Q: The target is the tail fiber assembly protein from Wohlfahrtiimonas, possibly one domain of it, and the binder is an antibody variable region. What does the surface under the antibody look like?

Target sequence: MIIYVNKADMRSYSYTPDVVWETIAVEVPNGFVGGAKTYDLSTNTWVDDPAIPLPTKEELKAYEKEQMLHDLQVKHHELQTTMNMHLLLDEQIEAAEIARQLKSVKLQIKTLQYENPYEVSYGFY

Starting antibody, heavy then light variable domain: VH: QVQLQQSGAELVRPGASVTLSCKASGYTFTKGYMHWVKQTPVHGLEWIGTIDPKNDRTAYNQKFKGKAILTAGKSSSTAYMELRSLTSEDSAVYYCTGGKYRFDYWGQGTLVTVSA VL: DVVMTQTPLSLPVSLGDQASISCRSSQSLVPKEGLELLHWYLQKPGQSPNLLIYKISSRRSGVPDRFSGSGSGTDFTLKISRVEAEDLGVYFCSQSSFYPFTFGGGTKLEIK

Computed backbone of the complex, before any changes:
């Protein structure tokens, strides 16, 4: 069957020629399913194009650190809210327990940030 | 806190298409990937594909290429999955799930029922 | 595709028991330039799956230390040292070392 490949990216295609792209006609097997491939004009073949690569060890380490930091920041917010509620209700023993947990979480956040400050992110993933 | 809010249940006819949405909050949408996972009693959990909202790059399970199309709206922090040419085999619960190299956060699921 | 095989399919326990769930991959999860990305998820009744253990043995924040993961290559294990009622549900292993990402068939942890 014939498909019409977008010349701008050599990846997108249509089953019909009536698209707004500039196209090149390419013959493919019936039932062809594209995606994650680029058409190589120099060889007239489809080349696998890994659109999202698998991680390096460095990328995984950075991702894990950012997830840990985010989780600690969420925990910090939850603890602050809980402590403020106890203080409003004059529940001093309960507030003191939360304050100890807050100190621990604050220290963990600072430790992660100072161990590798160049990699600190304002978001998570 | 991270939340992935999925669109509501769909009852559709064979041969139609449907687009599911997944709105992300509590993190920077373009800093993570969005995955889609199908759940059925017969096949369990199946990874459909992944989109990187930063650059719209994708990775698909070959089984779902042509069936599923993943897109993302950066300004709305919303991921989309279009399911085409629906059959009874497409009846399932579909999850969006956020993370780069594992599935850290899950939406509540969207039930799709394909019925004549 | 990497096939993930879990055993047992169903694991009846009493509260306080130790539980052990096996996950086996059809090929080694050690890619030449990657990592063994083997993860464990729990789906409680009526809920979405939730990440418990990542990268074989690392617990996600907030996951109790009674959960432990171990293994390498093709053989992986999740252990629960003292089962609590909140641990009941279906456990899935998953690999993200190779495309396509794949899941085990699940192990239902249930009360005897």
């Amino acid at each position: 069957m014939i498909i019409y490949v977008n010349k701008a990216d050599m990846r997108s295609y249509s089953y019909t020629p009536d698209v707004v792209w500039e196209t090149i006609a390419v013959e493919v097997p019936n039932g062809f399913v594209g995606g994650a491939k680029t058409y190589d004009l120099s060889t007239n073949t489809w080349v696998d194009d890994p659109a999202i690569p698998l991680p390096t060890k460095e990328e995984l380490k950075a991702y894990e650190k950012e997830q840990m930091l985010h989780d600690l920041q969420v925990k910090h917010h939850e603890l602050q809210t809980t402590m403020n509620m106890h203080l409003l209700l004059d529940e001093q023993i309960e507030a003191a327990e939360i304050a100890r947990q807050l100190k621990s979480v604050k220290l963990q956040i600072k430790t992660l940030q100072y161990e590798n400050p160049y990699e600190v992110s304002y978001g998570f993933y | 806190q991270v939340q992935l809010q999925q669109s509501g249940a769909e009852l559709v006819r064979p041969g139609a298409s449907v687009t599911l949405s997944c709105k992300a909050s509590g993190y920077t949408f373009t800093k993570g990937y969005m995955h889609w996972v199908k759940q059925t009693p017969v096949h369990g959990l199946e990874w459909i594909g992944t989109i990187d909202p930063k650059n719209d790059r994708t990775a698909y399970n070959q089984k779902f290429k042509g069936k599923a199309i993943l897109t993302a709206g950066k300004s709305s922090s919303t991921a989309y999955m279009e399911l085409r040419s629906l059959t009874s085999e497409d009846s399932a619960v579909y999850y969006c799930t956020g993370g780069k190299y594992r599935f850290d956060y899950w939406g509540q699921g969207t039930l799709v029922t394909v019925s004549a | 595709d990497v096939v993930m095989t879990q055993t047992p399919l169903s694991l009846p326990v009493s509260l306080g028991d130790q539980a052990s769930i096996s996950c086996r991959s059809s090929q080694s999860l050690v890619p030449k330039e990657g990592l063994e990305l083997l993860h464990w998820y729990l789906q409680k009744p009526g809920q979405s799956p939730n990440l418990l253990i990542y990268k074989i043995s690392s617990r996600r924040s907030g996951v109790p230390d009674r959960f432990s993961g171990s293994g390498s290559g093709t053989d992986f294990t999740l252990k629960i040292s003292r089962v609590e009622a909140e641990d009941l549900g279906v456990y899935f292993c998953s690999q993200s070392s190779f495309y396509p990402f794949t899941f085990g068939g699940g192990t239902k942890l249930e009360i005897k």

A: It is a helix with loops beside it. The helix offers a mixed face: Lys57, Leu60, Tyr63, Glu64, Gln67, His70 and Asp71. The loop next to it is mostly greasy, with Ala51, Ile52, Leu54 and Pro55. So the antibody meets oily patches, an aromatic ring and several charges. Residues are numbered straight along each chain. The structures are modelled, and every effect on binding described here rests on a computed score for the interface, not on an experiment.

Q: Start with heavy Gly32→Leu, in CDR-H1. The glycine has no steady contact with the target. What does the substitution do to the interaction?

A: It is predicted to tighten it, so Leu32 joins the current lead. The leucine now rests against the target's Tyr63. Glycine has no side chain to offer, so the likely gain is greasy contact with that ring.

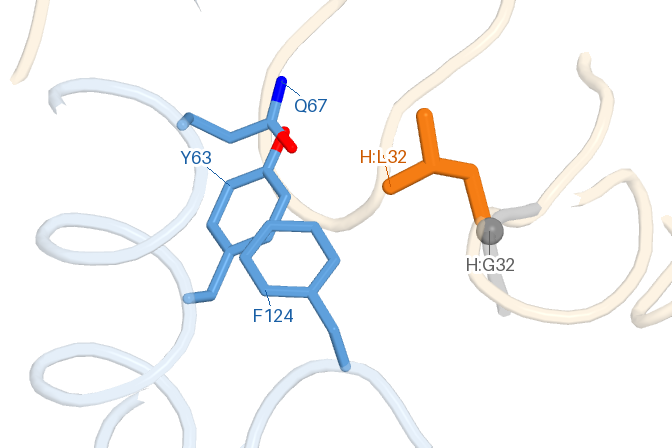
Heavy Gly32→Leu near target Tyr63, Gln67 and Phe124, with the old side chain gray, the new one orange and the target's residues blue. Here and below, any dashes link polar atoms that lie close in one sampled model; the text goes by what most predictions agree on, which may be fewer bonds.

Q: Next is light Tyr99→Val, in CDR-L3. The tyrosine's side chain hydrogen-bonds to the backbone of the target's Ile52 and lies against Leu54. Is this mutant a poorer binder than the current lead?

A: Yes, a far poorer one by prediction, and Tyr99 stays. The model no longer settles on a placement reliable enough to read contacts from. Valine is smaller and has no hydroxyl, so it cannot replace the side chain's hydrogen bond, which probably accounts for much of the loss.

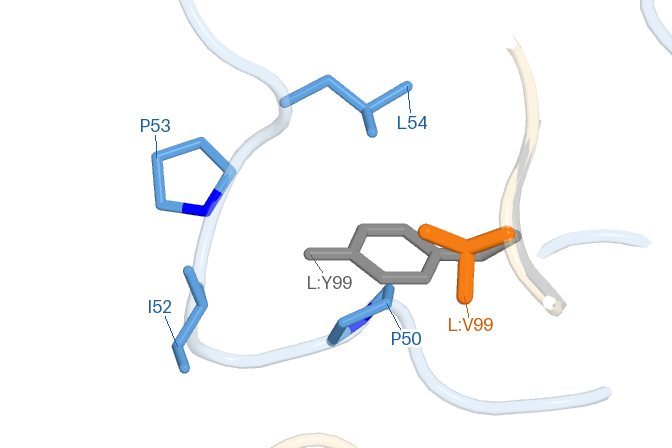
Light Tyr99→Val beside target Pro50, Ile52, Pro53 and Leu54.

Q: Take heavy Asp104→Tyr, in CDR-H3. The aspartate hydrogen-bonds to the target's Tyr63 and Gln67 and also packs against Gln67. Which way does affinity move?

A: Upward, by prediction, and Tyr104 is carried forward. The tyrosine packs against Gln67 and Asp71 and hydrogen-bonds to Asp71. Some contacts go: heavy Arg102 with Tyr63, light Leu37 with Leu60, and a salt bridge from light Arg60 to Asp71. A plausible reason for the net gain is that a negative charge near the acidic Asp71 gives way to a neutral ring that can still hydrogen-bond.

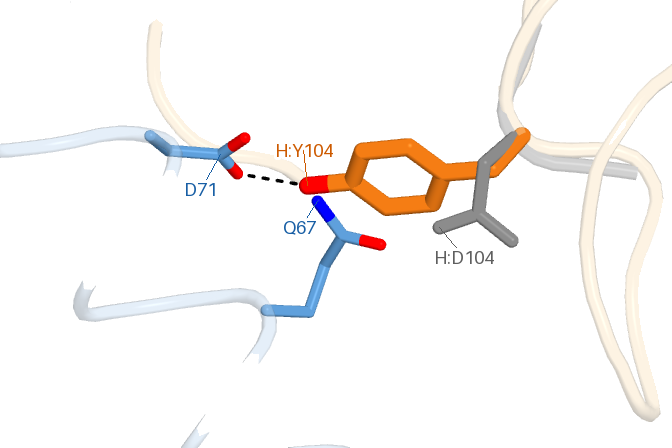
Heavy Asp104→Tyr beside target Gln67 and Asp71.

Q: Now three heavy-chain substitutions together: Tyr33→Asn in CDR-H1 + Ile51→Leu in CDR-H2 + Tyr104→Trp in CDR-H3. Tyr33 packs on the target's Ile52, Ile51 only grazes that residue, and Tyr104 holds Gln67 and Asp71. Is this mutant expected to keep, gain or lose binding?

A: To lose it, and by a large margin, so none of the three is kept. No trustworthy placement comes out of the model, and there are no new contacts to compare. Asparagine gives up an aromatic ring facing a greasy residue, which may hurt, but the trio cannot show which change does the damage.

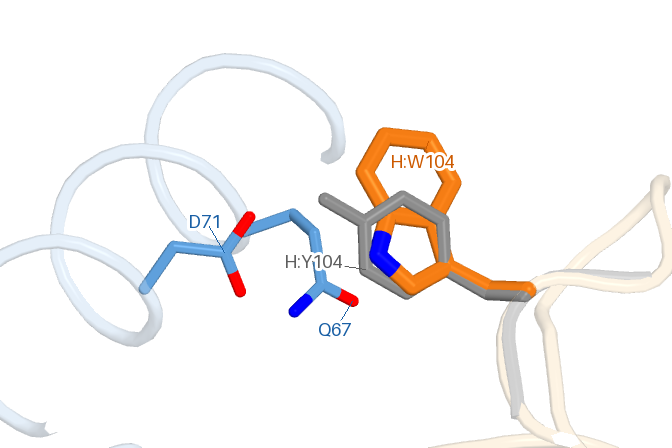
Heavy Tyr104→Trp, one of the three substitutions, beside target Gln67 and Asp71.

Q: Then light Ser61→Leu, in CDR-L2. The serine makes only slight contact with the target's Asp71. Does the substitution cost anything in binding?

A: No, binding is predicted to improve, and Leu61 enters the current lead. The leucine packs against both Asp71 and Leu72, and heavy Arg102 regains its contact with Tyr63. The benefit probably comes from the larger greasy side chain meeting Leu72.

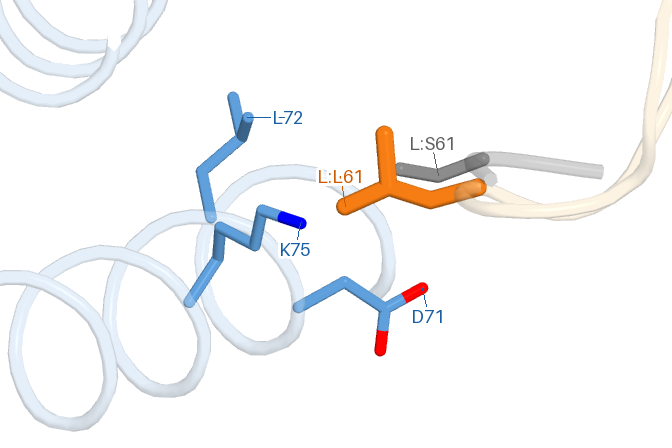
Light Ser61→Leu beside target Asp71, Leu72 and Lys75.

Q: What about light Leu37→Met, in CDR-L1? In the current lead this leucine packs on the target's Pro55. Is binding better afterwards, or not?

A: Not better; it is predicted to be about the same, and Leu37 stays for now. The methionine leans on Leu60 instead, where light Lys55 also gains contact, while heavy Arg102 loses Tyr63. One greasy side chain replaces another, so a near-even trade is unsurprising.

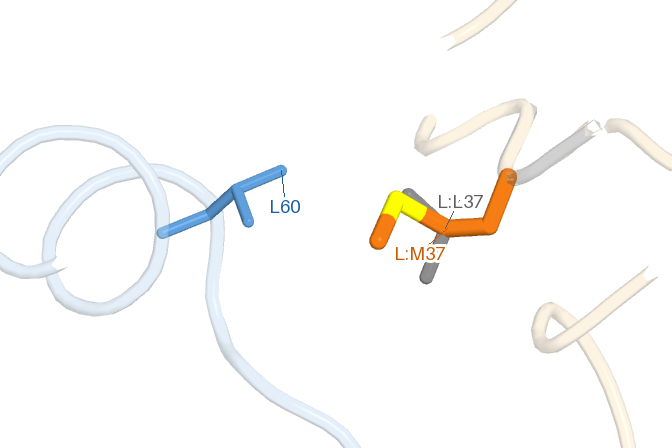
Light Leu37→Met near target Leu60.

Q: Consider heavy Arg102→Tyr + light Pro31→Thr + light Leu37→Met. Arg102, in CDR-H3, packs on the target's Tyr63 and forms a salt bridge with Glu64. In CDR-L1, Pro31 has no steady contact and Leu37 packs on Pro55. What does the set do to the interaction?

A: It is predicted to strengthen it, and all three substitutions are carried forward. Tyr102 keeps the packing on Tyr63 but gives up the salt bridge, Thr31 still has no steady contact, and Met37 packs on Leu60. Light Glu33 now touches Thr56. Met37 alone is roughly neutral, so the gain seems to need at least one of the other two. Two aromatic rings meeting at Tyr63 may help, but the set does not isolate that.

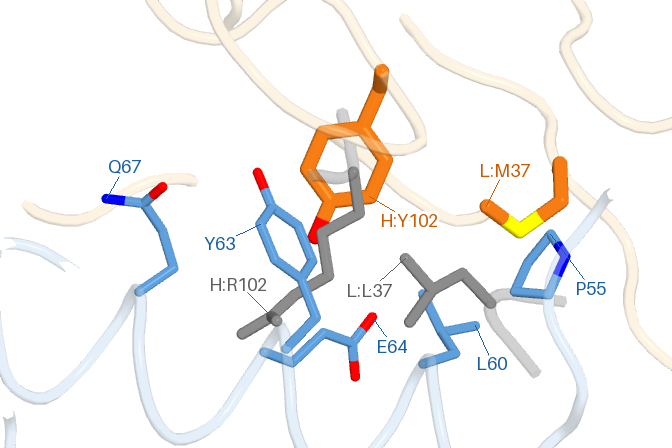
Heavy Arg102→Tyr and light Leu37→Met near target Pro55, Leu60, Tyr63, Glu64 and Gln67.

Q: Light Phe101→Asn comes next, in CDR-L3, where the phenylalanine packs on the target's Leu54. Is the mutant a poorer binder than the current lead?

A: No, a roughly equivalent one by prediction, and Phe101 is retained. The asparagine makes no steady contact with the target. The phenylalanine's contact with Leu54 therefore appears to contribute little.

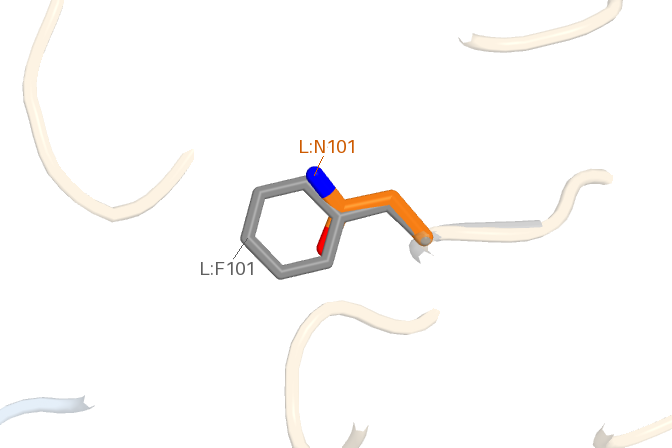
Light Phe101→Asn, with no target residue close enough to be drawn.

Q: And light Leu35→Glu, in CDR-L1? The leucine touches the target's Pro55, Lys57 and Leu60. Where does affinity go?

A: Nowhere much, by prediction, and Leu35 stays. The glutamate still packs on Lys57 and Leu60 but leaves Pro55. Its negative charge near the positive Lys57 may make up for the lost greasy contact.

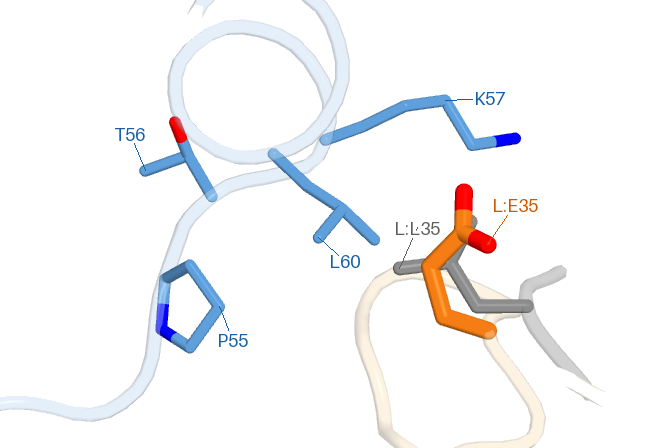
Light Leu35→Glu beside target Pro55, Thr56, Lys57 and Leu60.

Q: Back in CDR-H1, heavy Leu32→Ile alters a residue that packs on the target's Tyr63. Is binding likely to be kept, gained or lost?

A: Kept, at about the same predicted level, with Leu32 remaining in the current lead. The isoleucine packs on Phe124 rather than Tyr63. The two side chains are similar in size and greasiness, and each finds an aromatic partner.

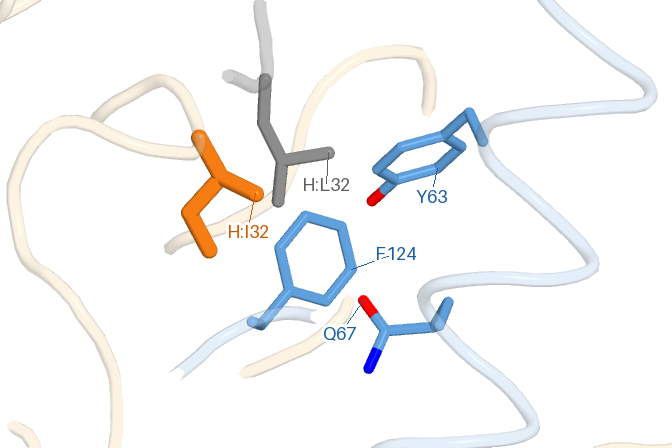
Heavy Leu32→Ile near target Tyr63, Gln67 and Phe124.

Q: Another heavy-chain trio is Tyr27→Asn in CDR-H1 + Gly99→Thr + Tyr102→Pro, the latter two in CDR-H3. Tyr27 brushes the target's His70, Gly99 brushes Tyr63, and Tyr102 packs on Tyr63. Does this cost any binding?

A: Yes, the mutant is predicted to bind worse, and the trio is dropped. The antibody shifts on the target. Thr99 gains a hydrogen bond to Gln67, Val2 packs on His70, and Tyr105 packs on Gln67 and His70. Against that, Asn27 and Pro102 hold nothing steadily, Leu32 leaves Tyr63, and backbone hydrogen bonds from Gly26 to His70 and from Lys100 to Tyr63 disappear. Losing the ring at 102 may contribute, but the blame cannot be divided.

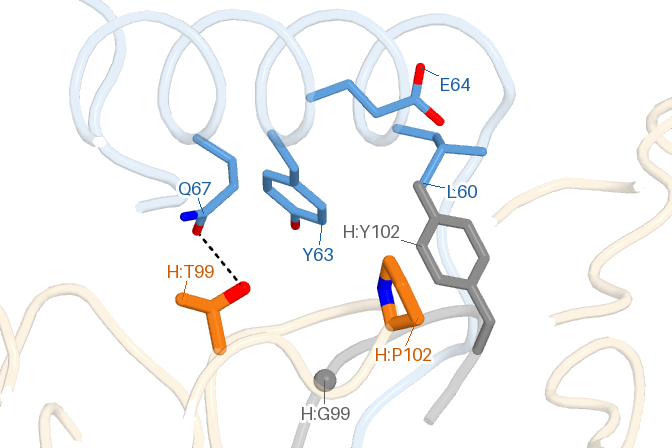
Heavy Gly99→Thr and Tyr102→Pro near target Leu60, Tyr63, Glu64 and Gln67.

Q: Heavy Asp56→Glu, in CDR-H2, changes a residue with no steady target contact. Is binding better for it, or not?

A: Not noticeably; the prediction is about level, and Asp56 stays. The glutamate just reaches the target's Arg11. The charge is unchanged and the new contact is slight, which fits a small effect.

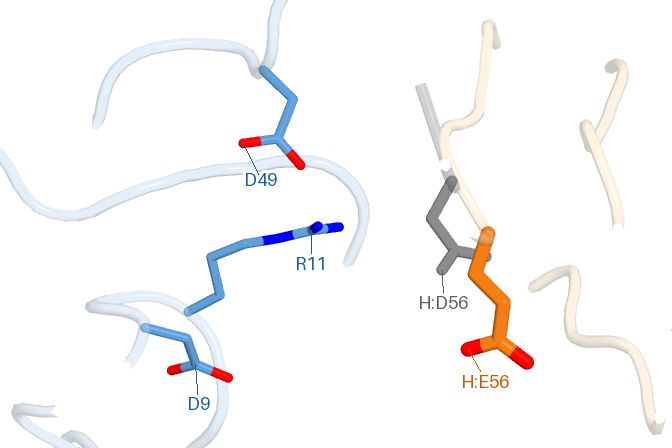
Heavy Asp56→Glu near target Asp9, Arg11 and Asp49.

Q: Heavy Gly99→Trp returns to CDR-H3, where the glycine only brushes the target's Tyr63. What does this do to the interaction?

A: It is predicted to weaken it, so Gly99 stays. The tryptophan does pack on His70 and Phe124, and Tyr102 picks up hydrogen bonds to Glu64 and Gln67 and packs on Gln67. But Tyr102 leaves Tyr63, Tyr105 loses its hydrogen bond to Gln67, and Gly26 loses its backbone hydrogen bond to His70. Such a bulky side chain probably disturbs its neighbours more than its own contacts repay.

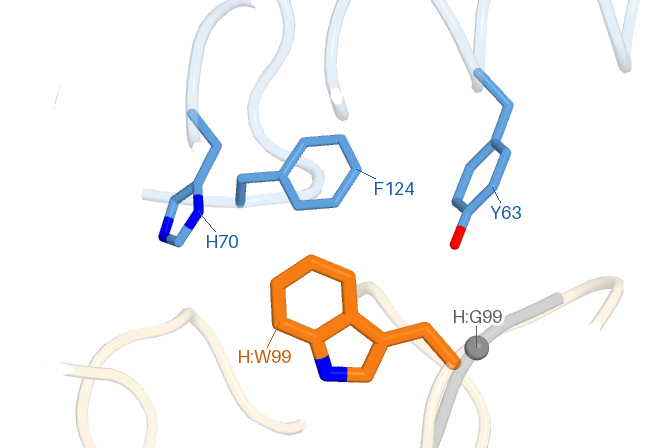
Heavy Gly99→Trp beside target Tyr63, His70 and Phe124.

Q: Light Phe101→Trp revisits the CDR-L3 residue that packs on the target's Leu54. Is this mutant a poorer binder than the current lead?

A: No, the two are predicted to be about equal, and Phe101 stays. The tryptophan packs on Leu54 as well. One large aromatic side chain stands in for another, at a position where even asparagine is tolerated.

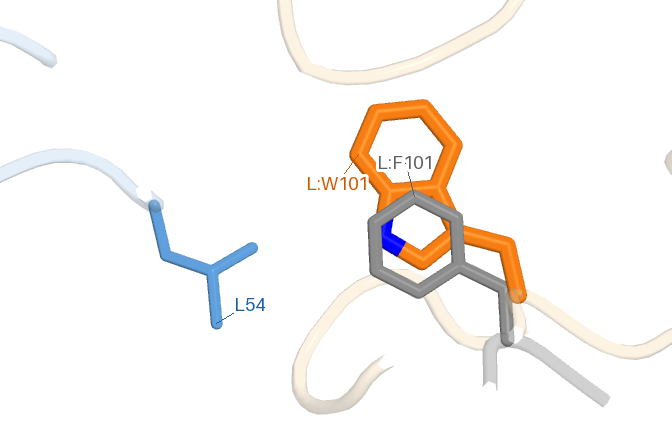
Light Phe101→Trp beside target Leu54.

Q: Heavy Tyr33→Lys, in CDR-H1, replaces a tyrosine that packs on the target's Ile52. In which direction does affinity move?

A: It stays about where it is, by prediction, and Tyr33 is kept. The lysine also packs on Ile52, though the backbone hydrogen bond from Lys100 to Tyr63 is lost. Lysine's long carbon chain can probably cover the isoleucine in place of the ring.

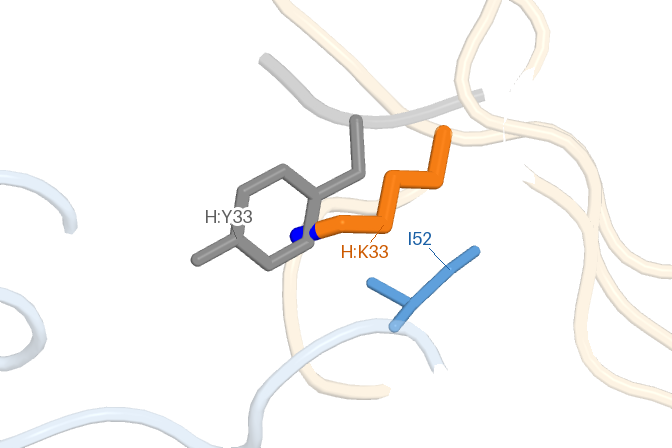
Heavy Tyr33→Lys beside target Ile52.

Q: Light Ser97→Pro, in CDR-L3, alters a serine that only skims the target's Leu54. Is the mutant expected to keep, gain or lose binding?

A: To lose some, so Ser97 stays. The proline skims Leu54 just as the serine does, but the antibody shifts. Light Tyr99 and Phe101 both come away from Leu54, and light Glu33 from Thr56. Proline is rigid, so it may reshape the loop that carries Tyr99.

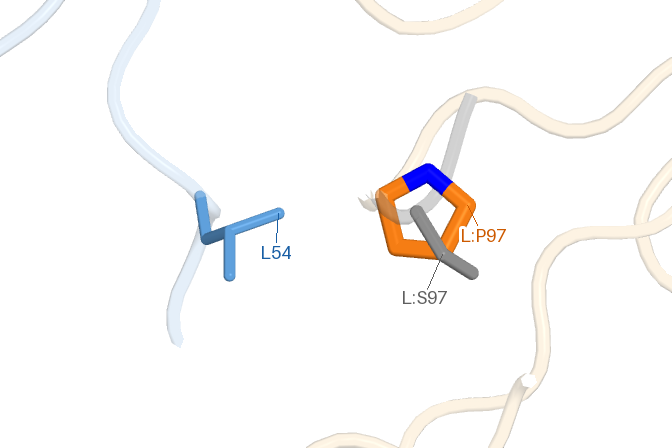
Light Ser97→Pro near target Leu54.

Q: Which design leads overall, and how does it compare with the start?

A: The one carrying heavy Gly32→Leu, Arg102→Tyr and Asp104→Tyr with light Pro31→Thr, Leu37→Met and Ser61→Leu. It is predicted to bind far better than the starting antibody, though confidence in its modelled interface is only moderate.

Final design, heavy then light variable domain: VH: QVQLQQSGAELVRPGASVTLSCKASGYTFTKLYMHWVKQTPVHGLEWIGTIDPKNDRTAYNQKFKGKAILTAGKSSSTAYMELRSLTSEDSAVYYCTGGKYYFYYWGQGTLVTVSA VL: DVVMTQTPLSLPVSLGDQASISCRSSQSLVTKEGLEMLHWYLQKPGQSPNLLIYKISSRRLGVPDRFSGSGSGTDFTLKISRVEAEDLGVYFCSQSSFYPFTFGGGTKLEIK

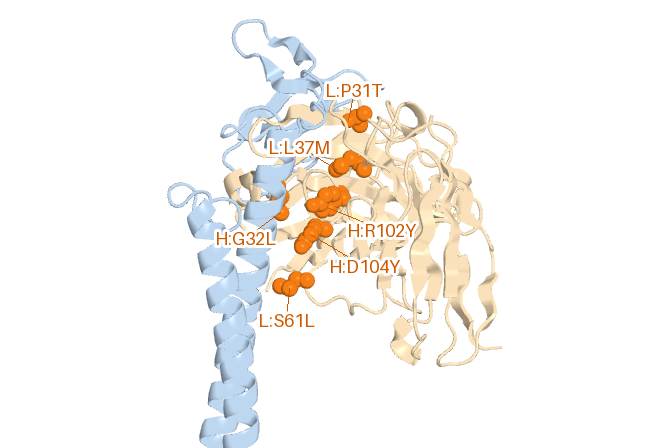
The whole final complex, with the target pale blue, the antibody pale orange and the side chains that differ from the start shown as orange spheres.

Q: What, then, does this target want from a binder?

A: The predictions favor a tyrosine at light 99, hydrogen-bonding to the backbone of Ile52; valine there is the clearest single loss. Along the helix they favor tyrosine over aspartate at heavy 104, facing Gln67 and Asp71, and leucine over serine at light 61, reaching Leu72. At heavy 32 they favor a greasy side chain, leucine or isoleucine, near the aromatic Tyr63 and Phe124. Tyrosine at heavy 102 looks useful against Tyr63, but it is only ever tested alongside other changes.

Some positions are forgiving: light 35, 37 and 101 and heavy 56 accept the swaps tried. Heavy 33 accepts lysine, while asparagine appears only in a failing trio. What to avoid is tryptophan at heavy 99, where glycine does better, and proline at light 97. New contacts alone are a poor guide, since a substitution can gain several and still be predicted to bind worse when its neighbours lose theirs.